A proline in a short, glycine-rich loop is the landmark of this site on a STAS domain-containing protein from Micromonosporaceae. To one side runs an N-terminal stretch rich in arginine and glutamate, and to the other lies a helical surface. The binder is an antibody Fv.

Target: MTTRELRRVALDGELTIMTAAESKERLLTALPGSGGLRVDLAGVEEIDTAGLQVLLLTRREAESMSLPFELTAPAPGVAAVLALAGLTTAEEQ

Starting design: VH: EVKLVESGGGLVKPGGSLKLSCTASGITLSDFFMSWVRQIPEKRLEWVASISPYEFILYPDSVKGRFTISRDNVRNILYLQMSSLRSEDTALYYCARGSLFEYWGQGTLVTVSS VL: DIVMTQAAFSNPVTLGTSASISCRSTKSIEDEDGDTFLYWYLQKPGQSPQLLIYQNTNLFSGVPDRFSSSGSGTDFTLRISRVEAEDVGVYYCAQWYEGPLTFGGGTKLEIK

Predicted structure:
Amino acid sequence: MTTRELRRVALDGELTIMTAAESKERLLTALPGSGGLRVDLAGVEEIDTAGLQVLLLTRREAESMSLPFELTAPAPGVAAVLALAGLTTAEEQ
Amino acid sequence: EVKLVESGGGLVKPGGSLKLSCTASGITLSDFFMSWVRQIPEKRLEWVASISPYEFILYPDSVKGRFTISRDNVRNILYLQMSSLRSEDTALYYCARGSLFEYWGQGTLVTVSS
Amino acid sequence: DIVMTQAAFSNPVTLGTSASISCRSTKSIEDEDGDTFLYWYLQKPGQSPQLLIYQNTNLFSGVPDRFSSSGSGTDFTLRISRVEAEDVGVYYCAQWYEGPLTFGGGTKLEIK
């Protein structure tokens, strides 16, 4: 039984240097008022180092507040990048 | 026991500045999402500013550019620096702990009047 | 900004009976998973606000289970069964579905 509900944020398209500032704002503003964050990556077609840093920052913030942080449904190419950074999906851990 | 105590309120003229403090005991402020919320007496509550453990900062448009939230992690004090004050900023200012605003202090009154 | 609307006063209630307080939002605050980002706070006379309910259905630690919240989309109701004298105060709804966080104008619970 969970006592809090995670807020779902679906990202799509690019999670790259071109979109990092917007994605950072969306993810970080979704943490307050939530019981944690579930980031749905099913629509993400491309990720670079800047996009990865956004996800790592968001995880660090969530962890500091003792909130769960989940990544779901990455495409294989995105999943490979996440694995290199030590970011696991809810299904793989 | 968690205790939050605001201070620094007072009477100030329009256009002036004021710095509020929130001291905390029983918790380390940098472990929590911390906020300032204000209340016009017997009226609406309004969120004013928030700061996260890694210093991600949020403001509503009504105060953006005029107010600055900050935190002194060594002294365990949360601040709100207010500038370009207007009569609409007259309110009781609370600090609040947590991403759900779980705990509130007792507030410090700011009066902006000629 | 999402505006949260409450009536300034509840219908007066007799101690020991039920009270209901309504809150409406100008936009749905329910996500696609059905989770609603609605919050209830109580401000007792002379006190600061205290959290009662978060995310519509979750009772905060230490809050009596005679408090409950229901509703979806844009219409929400806080229900207090067996109203006690200590329940007197102003009840605020709030949303943080999207920024900025916004509060309703508050509803004063009246006894009698």
């Amino acid at each position: 039984m969970t006592t809090r509900e995670l807020r779902r944020v679906a990202l799509d398209g690019e999670l790259t240097i071109m979109t990092a500032a917007e994605s950072k704002e969306r993810l970080l503003t979704a943490l307050p008022g939530s019981g944690g964050l579930r980031v749905d990556l099913a629509g993400v077609e491309e990720i670079d180092t800047a996009g990865l840093q956004v996800l790592l920052l968001t995880r660090r913030e969530a962890e500091s507040m003792s909130l769960p942080f989940e990544l779901t449904a990455p495409a294989p190419g995105v999943a490979a990048v996440l694995a290199l950074a030590g970011l696991t999906t809810a299904e793989e851990q | 026991e968690v205790k939050l105590v605001e201070s620094g309120g007072g009477l100030v003229k329009p256009g002036g500045s004021l710095k509020l403090s929130c001291t905390a005991s029983g918790i380390t402020l940098s472990d929590f999402f911390m906020s300032w919320v204000r209340q016009i007496p017997e009226k609406r509550l309004e969120w004013v500013a928030s700061i996260s453990p890694y210093e991600f900062i949020l403001y509503p448009d009504s105060v953006k550019g005029r107010f600055t939230i900050s935190r002194d992690n060594v002294r365990n004090i949360l601040y709100l620096q207010m500038s370009s004050l207007r009569s609409e900023d007259t309110a009781l200012y609370y600090c609040a702990r947590g991403s759900l605003f779980e705990y509130w202090g007792q507030g410090t009154l700011v009066t902006v009047s000629s | 900004d999402i505006v949260m609307t409450q009536a300034a006063f509840s219908n007066p209630v007799t101690l020991g009976t039920s009270a209901s307080i309504s809150c409406r939002s100008t936009k749905s605050i329910e996500d696609e998973d059905g989770d609603t980002f609605l919050y209830w706070y109580l401000q007792k006379p002379g006190q600061s606000p205290q959290l009662l309910i978060y995310q519509n259905t979750n009772l905060f630690s230490g809050v009596p289970d005679r408090f409950s919240s229901s509703g979806s989309g844009t219409d929400f109701t806080l229900r207090i069964s067996r109203v006690e004298a200590e329940d007197v105060g102003v009840y605020y709804c709030a949303q943080w579905y999207e920024g900025p966080l916004t509060f309703g104008g508050g509803t004063k619970l009246e006894i009698k």

All structures and outcomes here come from a prediction model, and real binding may differ. Numbering is sequential along each chain. Binder residues are marked VH or VL, and unmarked residues belong to the target.

At the start, VH Phe33 and VL Trp96 meet that proline, Pro32. CDR-H2 covers the helices, while VL follows the stretch from Arg4 to Arg8. Each trial is compared with the template, the best design so far.

Trial 1 combines VH Asp31Leu, VH Tyr54Thr and VL Asp35Asn, and predicted binding is greatly reduced. In the template, VH Tyr54 lies against Arg60, Glu61 and Ser64, a surface threonine may be too short to cover. VH Asp31 only grazes Ser64, and VL Asp35 sits near the like-charged Glu5. The model cannot place the variant reliably, and no single edit can be blamed.

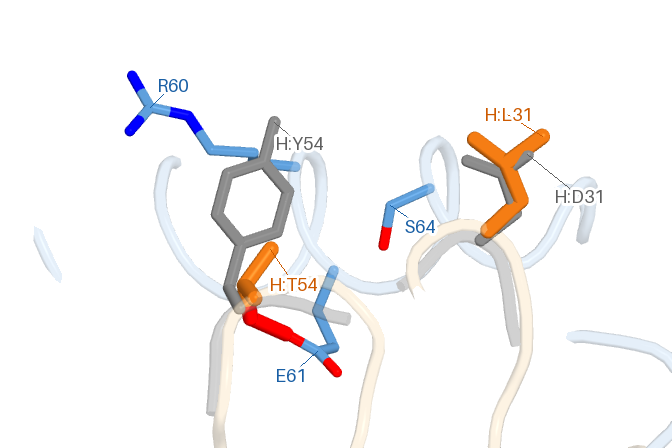
VH Tyr54Thr and VH Asp31Leu, with old side chains in gray, new ones in orange, and target Arg60, Glu61 and Ser64 in blue. The close-ups each come from a single predicted structure, whose polar contacts are dashed; the discussion ignores those that don't recur across predictions.

Trial 2 makes VH Ser99Leu alone, and the design is far less likely to bind, by the model. The serine rests on Pro32, its backbone hydrogen-bonded to that of Gly33. With leucine no dependable pose emerges, suggesting that a bulky, nonpolar side chain fits poorly so near the loop.

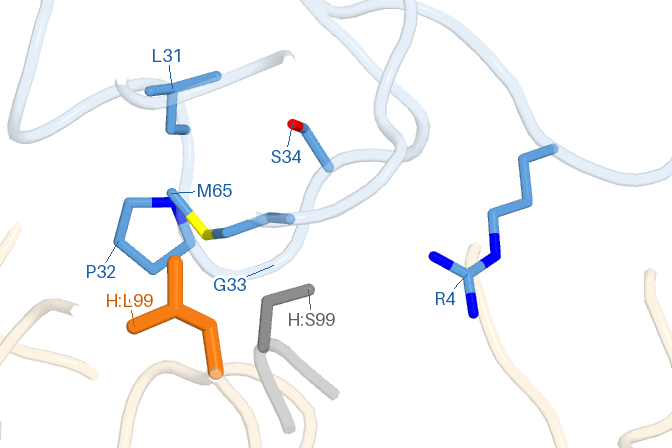
VH Ser99Leu laid onto the template's pose, near Arg4, Pro32, Gly33 and Met65.

In trial 3, with VH Tyr54Phe, VH Ser99Leu and VL Tyr97Trp, predicted affinity decreases sharply. The pose is again uncertain. The leucine could account for that by itself, so little is learned about the aromatic swaps, one on the helix and one at the fringe of Arg7.

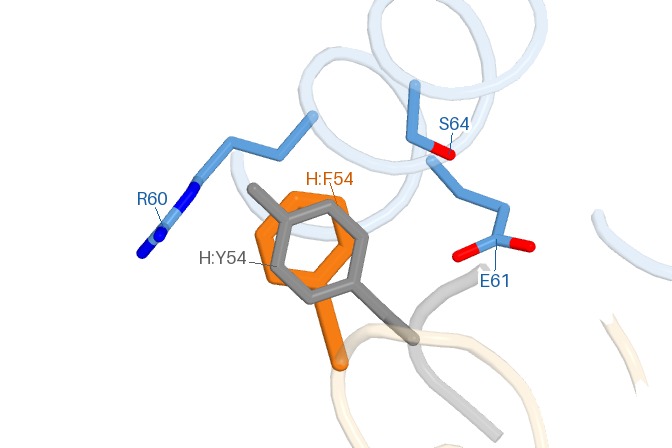
VH Tyr54Phe beside Arg60, Glu61 and Ser64.

Trial 4 pairs VH Pro53Tyr with VL Trp96Ser and is computed to be highly unfavorable. VH Pro53 had nestled against Ser64 and Met65, while VL Trp96 covered Pro32 and bonded to Arg7 through its backbone. Crowding the helix or uncovering the proline could each explain why no convincing complex forms.

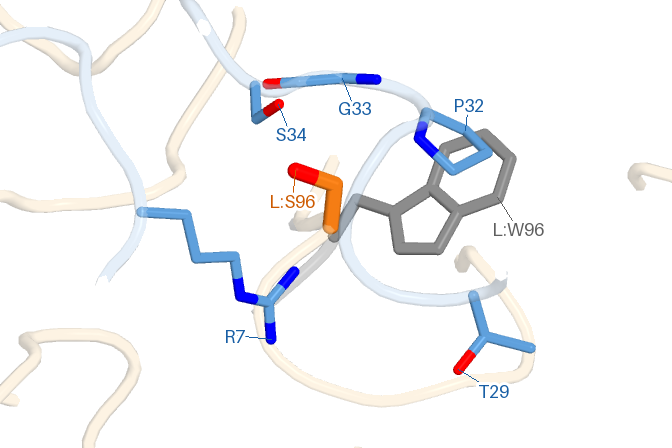
VL Trp96Ser near Arg7, Pro32 and Gly33.

Trial 5 brings VH Tyr54Phe, VH Ser99Asp and VL Thr36Tyr, and predicted binding is improved. VH Asp99 retains contact with Pro32 and a hydrogen bond to Gly33, reaches Met65, and forms a salt bridge with Arg4. That charge pairing is a plausible cause, though it is not isolated here. VH Phe54 keeps the tyrosine's contacts without the hydroxyl, and VL Tyr36 makes no lasting contact. All three edits enter the template.

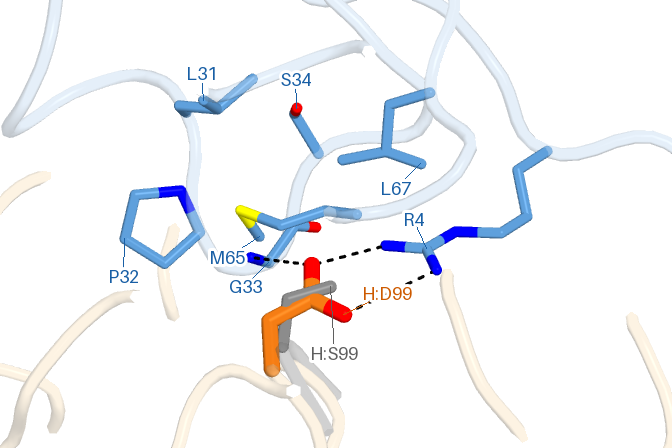
VH Ser99Asp among Arg4, Pro32, Gly33 and Met65.

With VH Pro53Val and VL Asp35Tyr in trial 6, predicted affinity increases. VL Tyr35 still leans on Glu5 but no longer sets one negative charge against another, which may be the benefit. VH Val53 keeps Ser64 and gives up Met65, while VH Phe54 slips off Ser64. Both edits are carried forward.

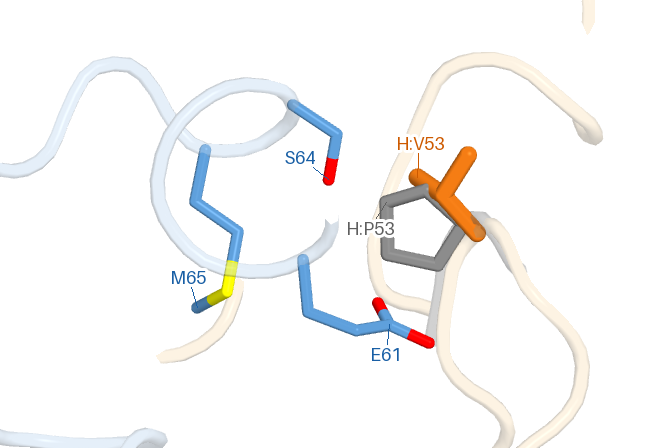
VH Pro53Val with Glu61, Ser64 and Met65.

Trial 7, VL Glu98Asp, leaves predicted binding essentially unchanged. Neither acid stays in touch with the target, and the charge is the same. The template stands.

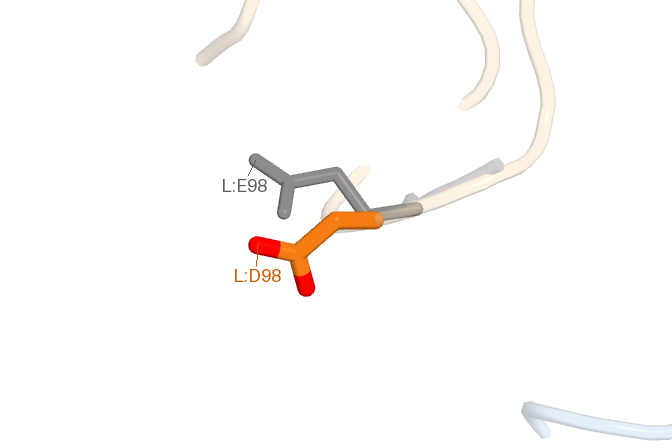
VL Glu98Asp, with no target residue close enough to draw.

Trial 8 tries VH Thr28Ile, VL Asp31Glu and VL Phe37Tyr, and predicted affinity is about the same. VH position 28 remains off the interface, and VL position 31 loses only a faint touch on Leu6. VL Tyr37 sits on Arg7 and Ser34 as the phenylalanine did. None is kept.

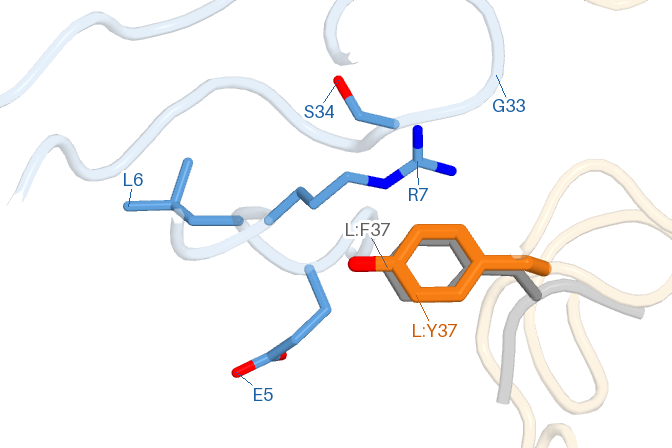
VL Phe37Tyr near Leu6, Arg7 and Ser34.

Trial 9 changes a framework residue, VL Tyr54Glu, and predicted affinity is higher. The tyrosine merely lay against Arg4. Glutamate preserves that contact, adds a salt bridge and reaches Thr2, so complementary charge appears to suit this arginine better than a ring does. Hydrogen bonds also appear from VL Asn58 to the Thr3 backbone and from the VL Tyr97 backbone to Arg7. This becomes the template.

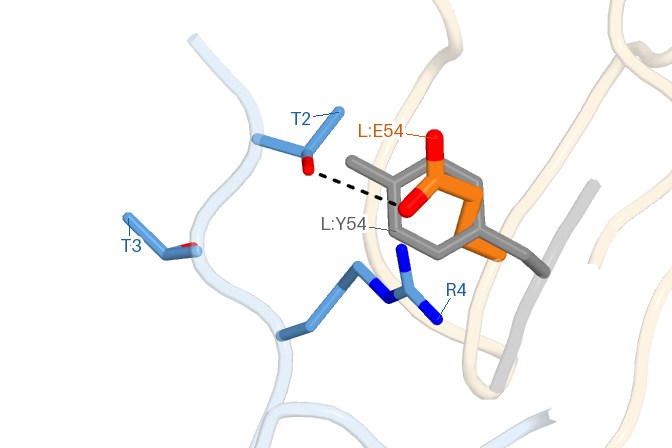
VL Tyr54Glu beside Thr2, Thr3 and Arg4.

In trial 10, VH Leu100Trp and VL Trp96Asn make the design much less likely to bind, by the model. Both original residues touch Gly33, with VH Leu100 also meeting Arg4 and VL Trp96 covering Pro32. Adding bulk at one and removing it at the other may spoil the fit around the loop, but there is no trustworthy pose to inspect.

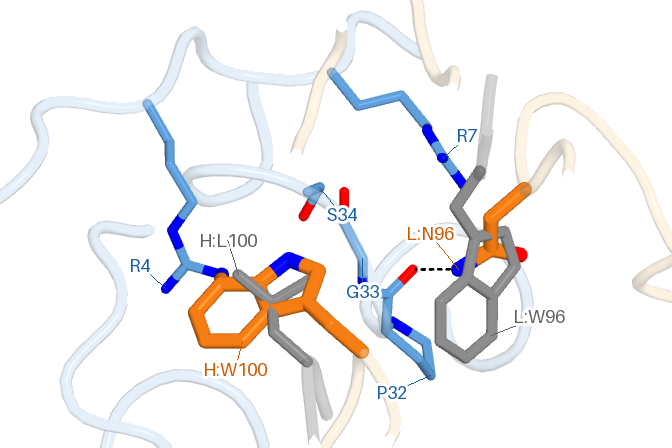
VL Trp96Asn and VH Leu100Trp around Arg4, Arg7, Pro32 and Gly33.

Trial 11 joins VH Phe54Val to VH Asp99Gly, and predicted binding is severely reduced. The edits remove both the ring lying on Arg60 and Glu61 and the carboxylate paired with Arg4. Either loss could matter, and the model settles on no clear arrangement.

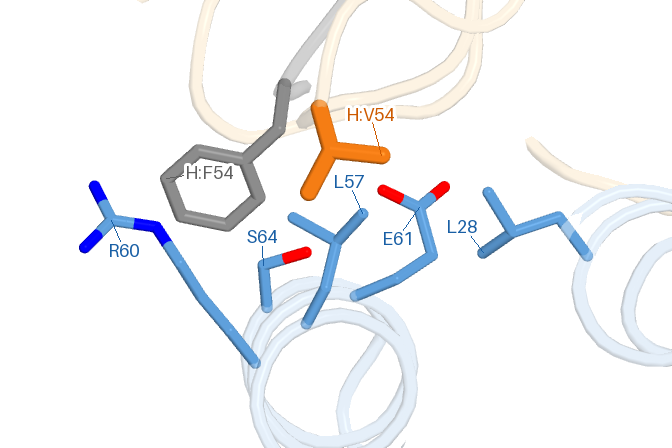
VH Phe54Val near Arg60, Glu61 and Ser64.

For trial 12, with VL Asp31Leu, VL Tyr35Met and VL Phe37Tyr, predicted affinity is lower. VL Met35 touches Glu5 but cannot reproduce the hydrogen bond that the template's tyrosine now makes to it. VL Leu31 only skims the target, and VL Tyr37 gains a hydrogen bond to Arg7 while leaving Ser34. VL Trp96 also loses Gly33, and VL Tyr97 its bond to Arg7.

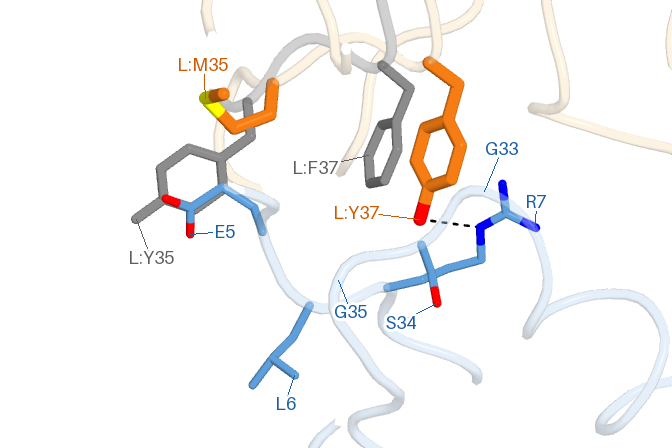
VL Phe37Tyr and VL Tyr35Met along Glu5, Leu6, Arg7 and Ser34.

Trial 13 takes VL Phe37Tyr by itself, and predicted affinity holds about level. A hydrogen bond to the Leu6 backbone appears, apparently offset by losing Ser34 and the VL Tyr97 bond to Arg7. The drop in trial 12 therefore probably involves its other edits. The template keeps phenylalanine.

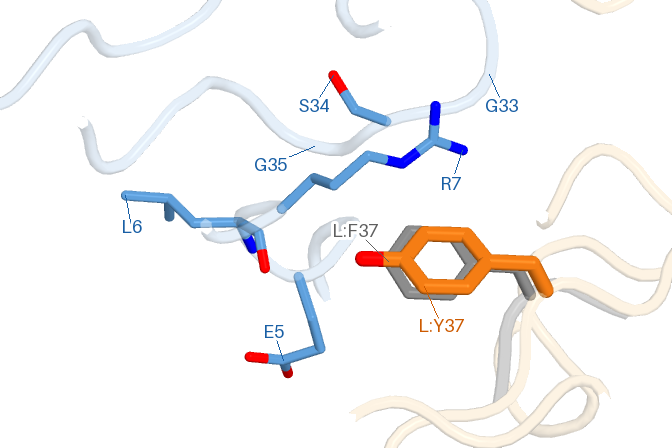
VL Phe37Tyr with Leu6, Arg7 and Ser34.

Trial 14 combines VH Phe33Leu, VL Tyr35Arg and VL Glu54Gln, and the set is computed to be unfavorable. VH Leu33 still meets Pro32 and Met65, and VL Arg35 forms a salt bridge with Glu5. The neutral VL Gln54, however, lets go of Thr2 and Arg4. That loss may outweigh the new charge pair, in keeping with trial 9.

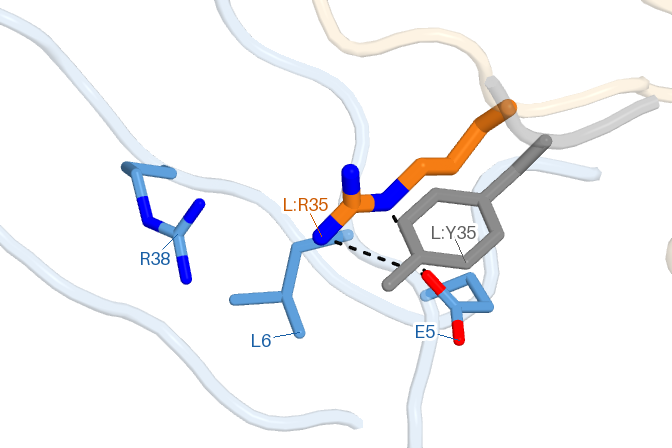
VL Tyr35Arg near Glu5, Leu6 and Arg38.

In trial 15, VH Asp99Ser and VL Tyr35Asn together decrease predicted affinity. The serine holds on to Pro32 and Gly33 but loses Met65 and the salt bridge to Arg4. The shorter VL Asn35 touches Glu5 without hydrogen-bonding to it. Both edits may contribute.

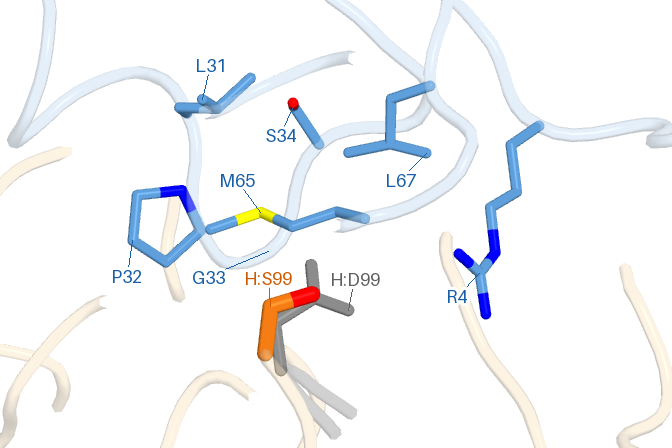
VH Asp99Ser among Arg4, Pro32, Gly33 and Met65.

Trial 16 makes only VH Asp99Ala, and predicted affinity is much lower. Alanine keeps Pro32 and a backbone hydrogen bond to Gly33 but forfeits Arg4 and Met65, while VL Gln55 stops resting on Glu5. The aspartate side chain thus seems important. Serine lacks the same salt bridge, yet trial 15 falls less, hinting that polarity also counts here.

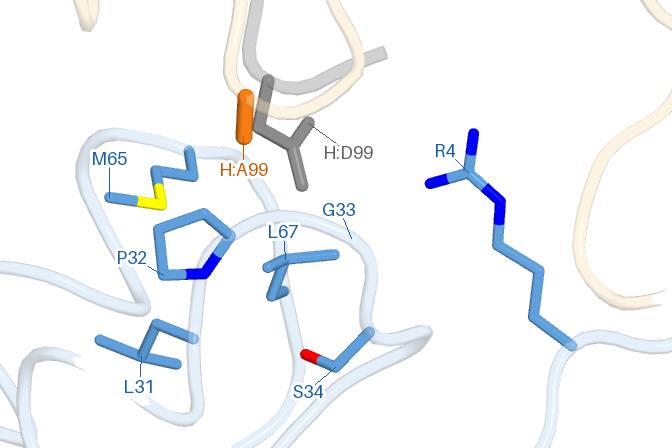
VH Asp99Ala with Arg4, Pro32, Gly33 and Met65.

Trial 17 pairs VL Asp31Glu with VL Glu98Asp, and the design is more likely to bind, by the model. VL Glu31 brushes Arg8 where the aspartate brushed Leu6, VL Asp98 stays off the target, and VL Tyr97 loses its bond to Arg7. These contacts do not explain the gain, and both edits appeared in neutral trials on an earlier template. Both are kept.

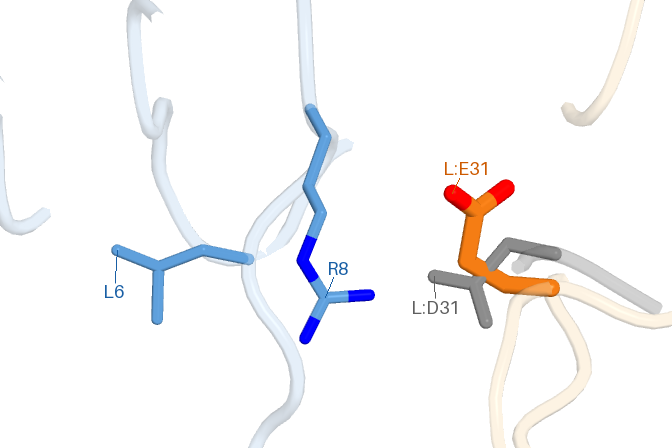
VL Asp31Glu near Leu6 and Arg8.

With VL Glu32Ile and VL Tyr39Phe in trial 18, predicted binding is reduced. Isoleucine exchanges a salt bridge with Arg8 for simple contact with Glu5. Phenylalanine touches Gly33 but has no hydroxyl to bond with its backbone, and VL Gln55 loses its hydrogen bond to the Glu5 backbone. Nonpolar contact seems a poor substitute for these polar links.

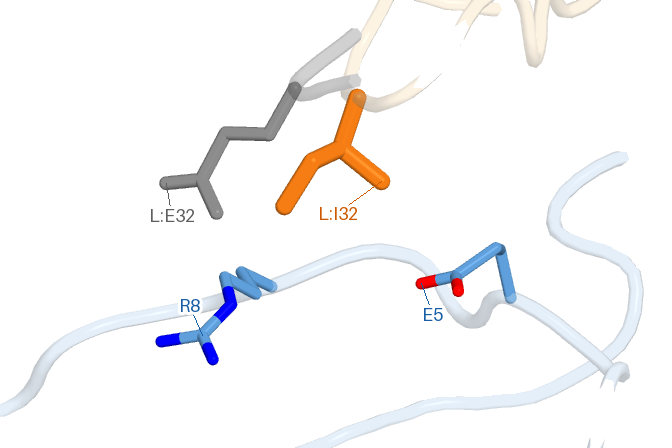
VL Glu32Ile with Glu5 and Arg8.

The best design is the one from trial 17, with a confidently modelled interface and predicted binding far above the start. It carries VH Pro53Val, Tyr54Phe and Ser99Asp, and VL Asp31Glu, Asp35Tyr, Thr36Tyr, Tyr54Glu and Glu98Asp.

Final design: VH: EVKLVESGGGLVKPGGSLKLSCTASGITLSDFFMSWVRQIPEKRLEWVASISVFEFILYPDSVKGRFTISRDNVRNILYLQMSSLRSEDTALYYCARGDLFEYWGQGTLVTVSS VL: DIVMTQAAFSNPVTLGTSASISCRSTKSIEEEDGYYFLYWYLQKPGQSPQLLIEQNTNLFSGVPDRFSSSGSGTDFTLRISRVEAEDVGVYYCAQWYDGPLTFGGGTKLEIK

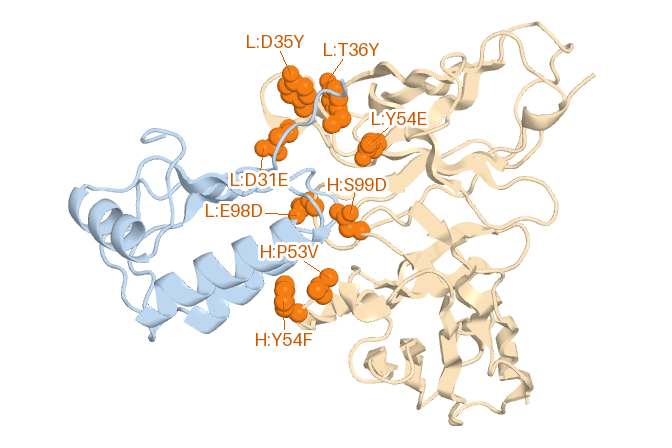
The whole final complex, with the target in pale blue, the binder in pale orange and side chains that differ from the start as orange spheres.

For this target, the predictions favor acids facing the N-terminal arginines and a close fit around Pro32 and Gly33. The clearest preferences are glutamate at VL 54, paired with Arg4, and aspartate at VH 99. In the final model that aspartate sits on Pro32 and Met65 and bonds to Gly33, though its own salt bridge to Arg4 is no longer seen. Leucine and alanine at VH 99 are strongly disfavored.

The remaining preferences rest mostly on combined edits. The predictions favor keeping VL Glu32 opposite Arg8, the VL Tyr39 hydroxyl at Gly33, VL Trp96 over Pro32, and tyrosine at VL 35 beside Glu5. On the helix, they favor a compact residue at VH 53 and an aromatic ring at VH 54, while VL 37 accepts phenylalanine or tyrosine against Arg7. What they argue against is shrinking the rings at VH 54 and VL 96, adding bulk beside the loop, and neutralizing the acids that meet Arg4 and Arg8.